A binder for this MerR family transcriptional regulator from Cytophagia faces a mixed surface. The largely helical site sets acidic and basic side chains beside aromatic and aliphatic ones, so an antibody must cover nonpolar patches without stranding a charge or crowding like charges together.

Target sequence: MKDDSHKLYYNINEAAARYGFDASKLRYWESVFPMLKPEKRGGDRIYTLADLEILDEIVYLVEHKKHKLSAARQIMESDRSQRSKIKRAIQQLEVVKRYLQDVKELLK

Starting antibody Fv: VH: EVQLQQSGPELVKPGASVKISCKASGYTFTESDMNWVKQSPEKSLEWIGEMDPKDGETTYNQNFKAKATLTVDQSSSTAYMQLKSLTSEDSAVYYCARLPNRRGGKYGFAMDVWGTGTTVTVSS VL: DIQMTQSPASLSASVGATVTITCRTSENIGRFLAWYQQRQGKSPQLLVYAASNLADGVPSRFSGSGSGTQYSLKINSLQSEDVARYYCQHSFRNPLTFGGGTQLEIK

Here is the predicted structure of the unmutated complex.
Amino acid sequence: MKDDSHKLYYNINEAAARYGFDASKLRYWESVFPMLKPEKRGGDRIYTLADLEILDEIVYLVEHKKHKLSAARQIMESDRSQRSKIKRAIQQLEVVKRYLQDVKELLK
Amino acid sequence: EVQLQQSGPELVKPGASVKISCKASGYTFTESDMNWVKQSPEKSLEWIGEMDPKDGETTYNQNFKAKATLTVDQSSSTAYMQLKSLTSEDSAVYYCARLPNRRGGKYGFAMDVWGTGTTVTVSS
Amino acid sequence: DIQMTQSPASLSASVGATVTITCRTSENIGRFLAWYQQRQGKSPQLLVYAASNLADGVPSRFSGSGSGTQYSLKINSLQSEDVARYYCQHSFRNPLTFGGGTQLEIK
């Protein structure tokens, strides 16, 4: 894989080779990590760049940080829930910002 | 701009301890692990350990587990490394370096910003 | 521990030359390899992450390649400012380890 910015899709063997793994390990991780859901078409798994980002996070937690799979799953689920909460908070603040801008215009 | 500013050079006697600071600025301190690296006079690089600034959890290279203690002050965005029982073998330049927590998928494989370096000289 | 064998230890080449530095690993580390440049008296700076991706601001004459257990840093059209010491490093698992370094000089 010489130019990752050019390639958009990976089959399961290409994705596994990116990490030095067998495809069977990735199939097992699909069953352990609910957020890892590559699309299946005609018996092939298609990994997108977003799927590879999820794989990078799993490998970091399991190999680099040495978490057990269940702990790594819980960390990833917690992080994603917190990111969703932050997104909702930002959206609410944008609504308030628009309201305050409208009031400011009325007072001119 | 991301910066890691380290404390100044230390000249110390054998048996003493030293505490090196690494003040982070220009990024969210808890989004990156803080790493410490030793560079010997022969220019070899050794990883000392990694500290998660969110909760202070640390992982040490076994070779440094009795030598180094990594701590953090989250409120000041400052990481610390204490080296104890210094010998001439500990004379080196010490770096802090951040390793992103893979948020957004970029640079999580590398120490993308290094500190200014702290020279420790142990002499009799 | 994952051993990082970097070669050559020193290298001398003319301005405009193409040079290659290699890094062999004792086990498959996939794409968890980085290259750093350290100029005399300065801190290391990231050149390449994930084996082949250039860090922001790095000139395109630098390129990284490789996978598995063998990796390379290539410098095309060598410039005088490329005089530095170069290191590979893996972040695959604890402990993180560095190659022994390559001192690059202009002859």

Binder residues are marked VH or VL and numbered sequentially along each chain; unmarked residues belong to the target. All structures are computed, and each effect rests on a model's assessment of the interface rather than a measurement. Every step is compared with the working design, the best so far, which is initially the starting Fv.

What's the verdict on VL F32R+F92Q+N94D? VL F32 in CDR-L1 rests against Y19 and V59. In CDR-L3, VL F92 covers V59 and E63 and shares a backbone hydrogen bond with H64, while VL N94 grazes H64.

Prediction: Strongly unfavourable, with much weaker binding. The model cannot place the variant reliably. Stripping the aromatic rings from a nonpolar patch is a likely cause, though the replacements are not tested separately.

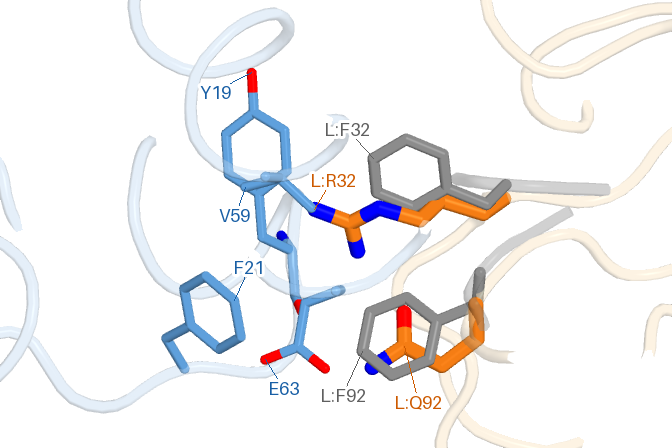
VL F32R and F92Q near Y19, V59 and E63, overlaid on the earlier pose, with old side chains gray, new ones orange and target residues blue. Each close-up shows one of several predicted models, with close polar atoms joined by dashes; the text goes by what most predictions agree on, which may be fewer bonds.

Can you tell me what VH R102Y + VL R93Y does to affinity? VH R102 in CDR-H3 only brushes E57, while VL R93 in CDR-L3 forms a salt bridge with E63.

Prediction: Lowers it sharply. No dependable pose emerges. Tyrosine cannot supply the charge that pairs with E63, a plausible explanation, although either replacement could contribute.

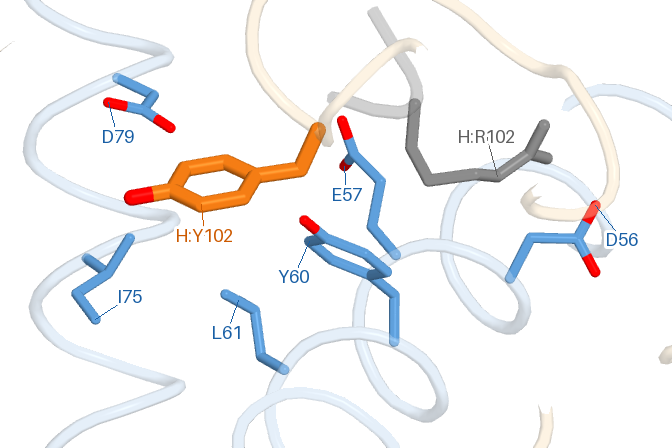
VH R102Y near E57, Y60 and D79, overlaid on the earlier pose.

Does VL R93L alone, at the salt bridge with E63, make a better or a worse binder?

Prediction: A far worse binder. Its placement is uncertain. This single replacement shows that the arginine matters, probably because leucine leaves the target's carboxylate without a partner.

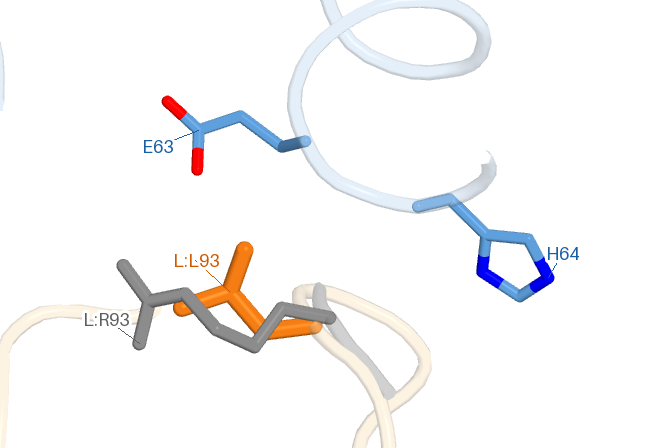
VL R93L beside E63 and H64, overlaid on the earlier pose.

Is binding worse or better with VH D33V? This CDR-H1 aspartate hydrogen-bonds to Y60 and pairs with K65.

Prediction: Worse. The model settles on no trustworthy pose. Valine can provide neither polar interaction, which likely explains the loss.

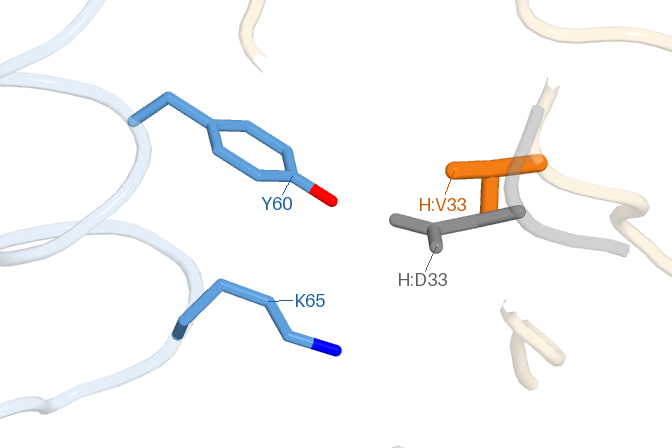
VH D33V beside Y60 and K65.

What's the verdict on VL G30D+R93H? VL G30 in CDR-L1 lightly touches R18 and Y19, and VL R93 pairs with E63.

Prediction: Strongly unfavourable, with much weaker binding. The pose is again unreliable. Histidine is shorter than arginine and mostly uncharged, so losing the salt bridge could suffice; the aspartate's own effect is unknown.

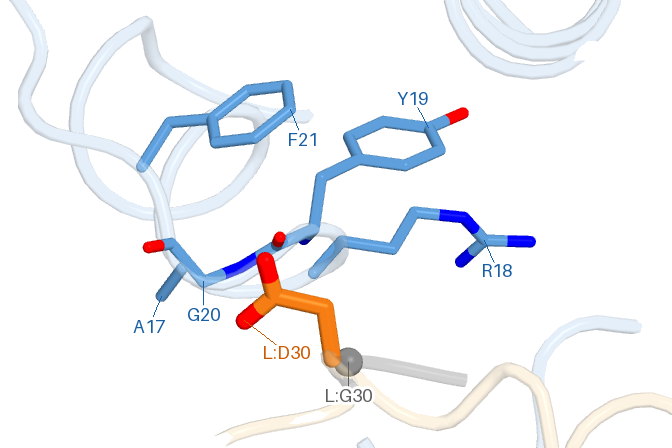
VL G30D near R18, Y19 and G20, overlaid on the earlier pose.

What does VH E50M do to affinity? This CDR-H2 glutamate hydrogen-bonds to H64 and forms a salt bridge with K65.

Prediction: Lowers it greatly. No convincing arrangement of the complex is found. Methionine has similar reach but no carboxylate, suggesting that filling the space is not enough here.

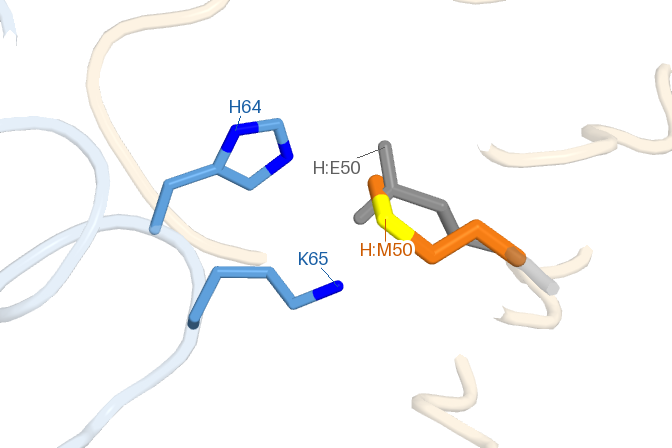
VH E50M beside H64 and K65.

Would VL S52N make a better or a worse binder? This CDR-L2 serine has no lasting contact with the target.

Prediction: Neither; it stays comparable. Asparagine also stays out of the interface, presumably why it matters so little. The working design keeps serine.

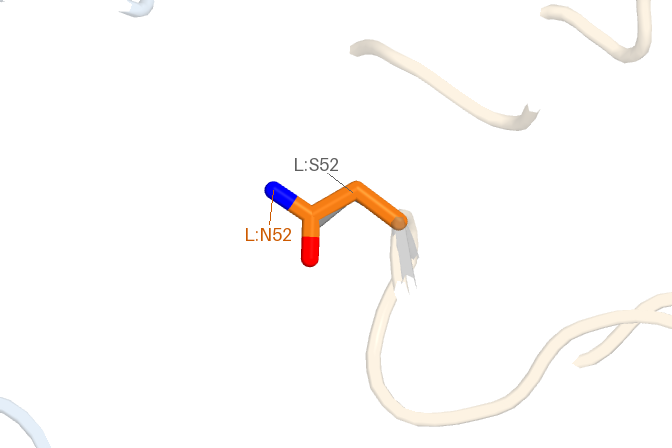
VL S52N, with the old binder overlaid on the new pose and no target residue close enough to draw.

Is binding worse or better with VH L99R? This CDR-H3 leucine lies against Y60.

Prediction: Worse. Arginine contacts H64 instead and hydrogen-bonds to it, while the backbone hydrogen bonds from VL S91 and VL F92 to H64 disappear. The new bond seems a poor trade for those and the nonpolar contact with Y60.

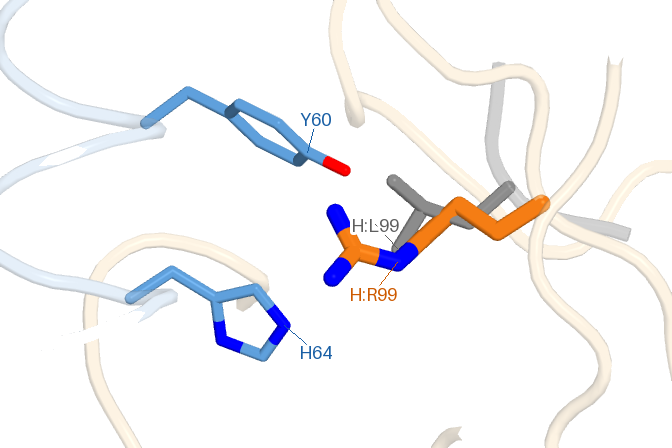
VH L99R near Y60 and H64.

What's the verdict on VH G108K + VL S91T? VH G108 in CDR-H3 makes no steady contact, and VL S91 in CDR-L3 has a backbone hydrogen bond to H64.

Prediction: Favourable: binding improves. Lysine forms a salt bridge with E57, and threonine preserves the bond to H64. VH E50 now nestles against H64 and VL F92 against Y19, although VH D33 loses its bond to Y60 and VH E50 its bridge to K65. The new charge pair is an appealing explanation, but neither replacement is tested alone. Both enter the working design.

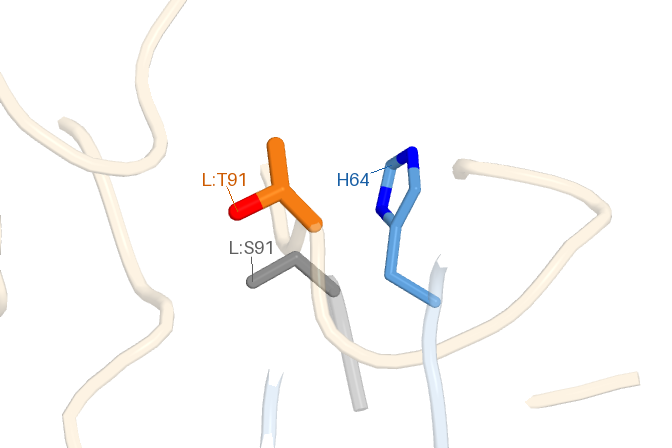
VL S91T beside H64.

Can you tell me what VH D33E + VL R93N does to affinity? In the working design, VH D33 pairs with K65 and VL R93 with E63.

Prediction: Lowers it sharply. Glutamate keeps the K65 bridge and adds contact and a hydrogen bond with Y60, but asparagine merely skims E63, H64 and K66. Contacts also vanish between VH L99 and Y60, VH F109 and E57, and VL N28 and Y19. Given step 3, the missing arginine is the main suspect, though the longer acid may also disturb its neighbours.

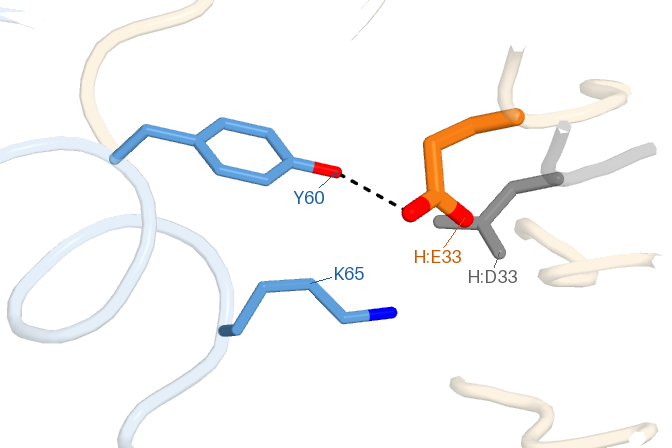
VH D33E beside Y60 and K65.

Does VL R31N make a better or a worse binder? This CDR-L1 arginine presses against R18, bringing positive charges close together.

Prediction: Neither; it stays comparable. Asparagine removes that pairing and hydrogen-bonds to D56, while VL F92 loses contact with Y19. The gains and losses may cancel, and the replacement is not kept.

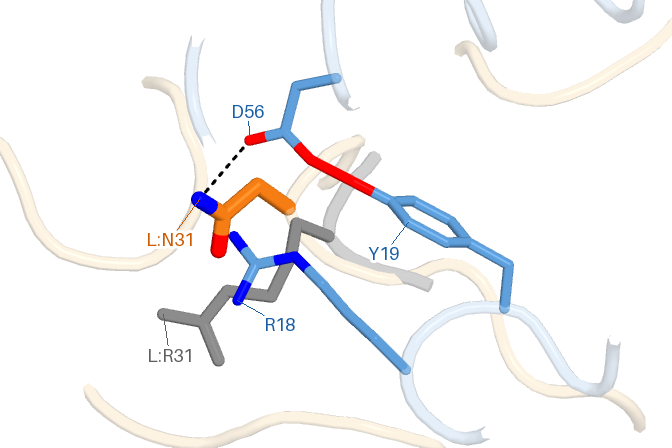
VL R31N near R18, Y19 and D56.

Is binding worse or better with VH R103F? This CDR-H3 arginine makes only glancing contact with D79 and R83.

Prediction: Better. Phenylalanine settles among E57, Y60, L61, M76 and D79, with a backbone hydrogen bond to D79. Its ring probably buries nonpolar surface that the charged arginine leaves unused. It joins the working design.

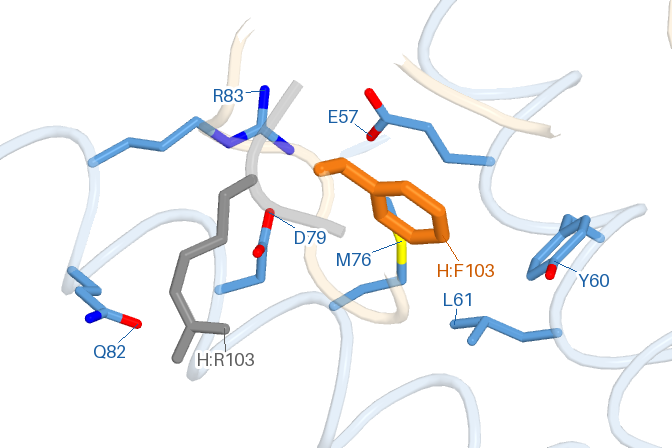
VH R103F among E57, Y60, L61, M76 and D79.

What's the verdict on VH D55N + VL R31V+N94G? VH D55 in CDR-H2 and VL N94 have no steady target contacts at this point. VL R31 touches D56 and the like-charged R18.

Prediction: Favourable: binding improves. Valine stays against D56 without crowding R18, and the other new residues remain clear of the target. Relief of repulsion may help, but step 11 also removes that charge and gives no gain. Valine's shape or indirect effects of the other replacements could matter. All three are carried forward.

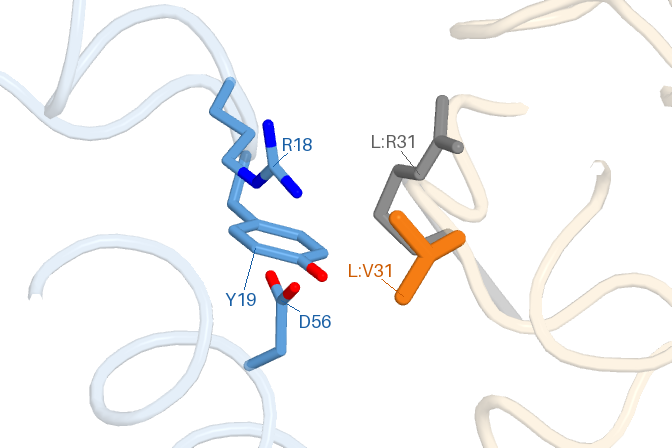
VL R31V near R18, Y19 and D56.

What does VH E31L do to affinity? This CDR-H1 glutamate just reaches Q82.

Prediction: Leaves it essentially unchanged. Leucine makes no persistent contact, and VH R102 gains some contact with D79. The position appears peripheral, and glutamate stays.

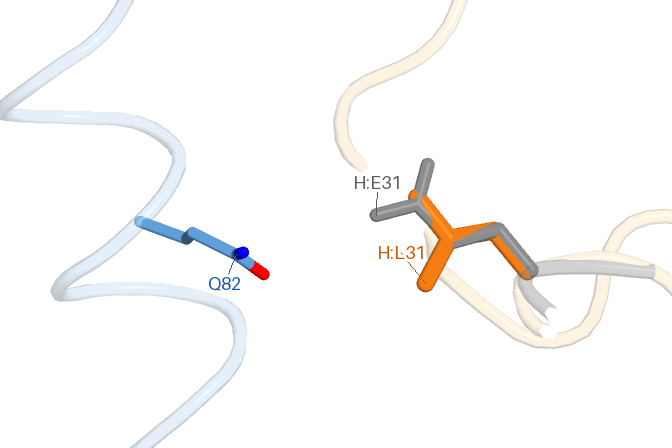
VH E31L near Q82.

Would VH R102Y alone make a better or a worse binder? The arginine now forms a salt bridge with D79 and lies along Q82, hydrogen-bonding to it.

Prediction: Neither; it stays comparable. Tyrosine leans on D79, Q82 and R83, perhaps making up in surface contact for the lost polar bonds. This points to VL R93Y as the trouble in step 2, though the surrounding design has since changed. Arginine is retained.

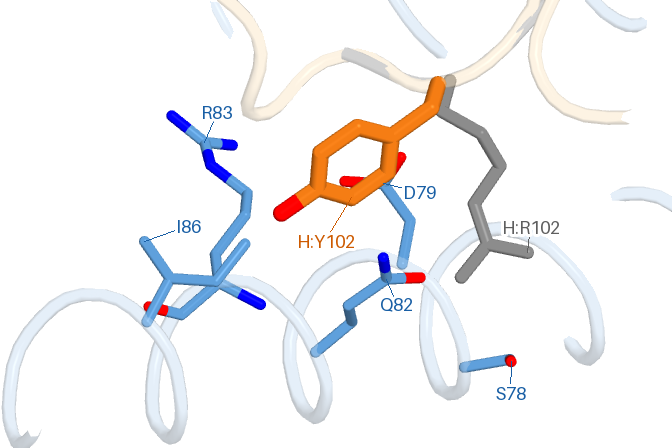
VH R102Y near D79, Q82 and R83.

Is binding worse or better with VH D52I? This CDR-H2 aspartate forms a salt bridge with K65.

Prediction: Neither; about the same. Isoleucine hardly reaches K65, but VH E50 regains its bridge to that lysine, which may compensate. The working design keeps aspartate.

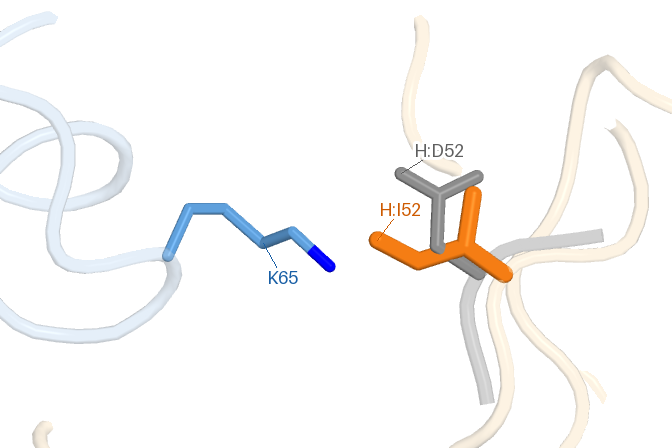
VH D52I beside K65.

What's the verdict on VH L99P+F103Y + VL R93S? VH L99 rests on Y60, VH F103 fills the patch around Y60, L61 and M76, and VL R93 pairs with E63.

Prediction: Strongly unfavourable, with much weaker binding. The pose shifts: proline loses Y60, tyrosine touches only D79, and serine just brushes E63, H64 and K66. Bonds form from VH D33 to Y60, VH E50 to K65 and the VL V31 backbone to R18, but VH D52 loses K65, VH R102 its bond to Q82 and VH F109 its contact with E57. Losing VL R93 may be enough, so neither proline nor tyrosine can be judged individually.

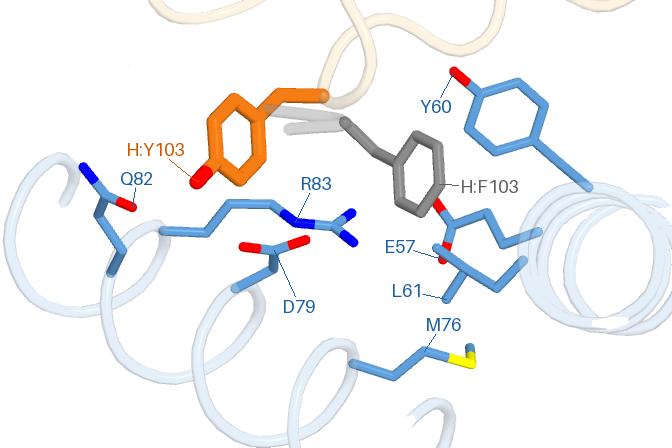
VH F103Y near E57, Y60, L61, M76 and D79.

The best design overall comes from step 13 and carries VH D55N+R103F+G108K and VL R31V+S91T+N94G. It is predicted to bind far better than the start, with a confidently modelled interface.

Final sequence: VH: EVQLQQSGPELVKPGASVKISCKASGYTFTESDMNWVKQSPEKSLEWIGEMDPKNGETTYNQNFKAKATLTVDQSSSTAYMQLKSLTSEDSAVYYCARLPNRFGGKYKFAMDVWGTGTTVTVSS VL: DIQMTQSPASLSASVGATVTITCRTSENIGVFLAWYQQRQGKSPQLLVYAASNLADGVPSRFSGSGSGTQYSLKINSLQSEDVARYYCQHTFRGPLTFGGGTQLEIK

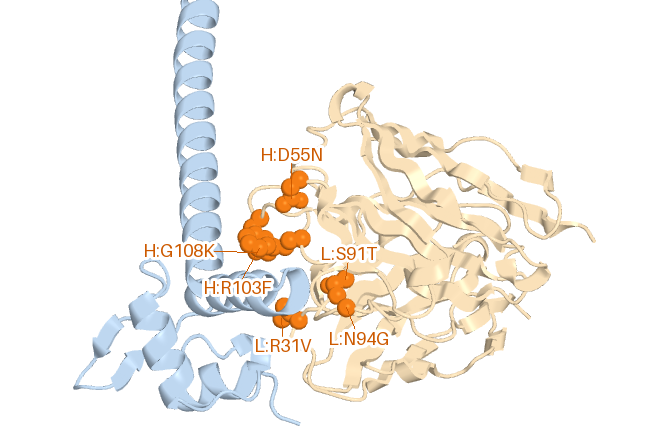
The final complex, with the target pale blue, the binder pale orange and side chains that differ from the start as orange spheres.

The predictions favour matched charges around a nonpolar centre. Arginine at VL 93 pairs with E63, and every variant lacking it fares far worse. Acids at VH 33 and VH 50 serve K65 and H64, whereas the acid at VH 52 appears dispensable. Lysine at VH 108 suits E57, although its benefit is seen only together with VL S91T.

For the nonpolar surface, the models favour phenylalanine at VH 103 against Y60, L61 and M76, the clearest gain from a single replacement. They also support keeping VH L99 and VH F109 on Y60, the rings of VL F32 and VL F92 over Y19 and V59, and the CDR-L3 backbone bonds to H64. VH 102 accepts arginine or tyrosine, VL 31 tolerates a smaller neutral residue, and VH 31 and VL 52 show little preference among the residues tried. The changes to avoid, on these predictions, are removing the charge at VL 93, making VH 33 or VH 50 hydrophobic, putting arginine at VH 99, and exchanging the VL 32 and VL 92 rings together for polar side chains.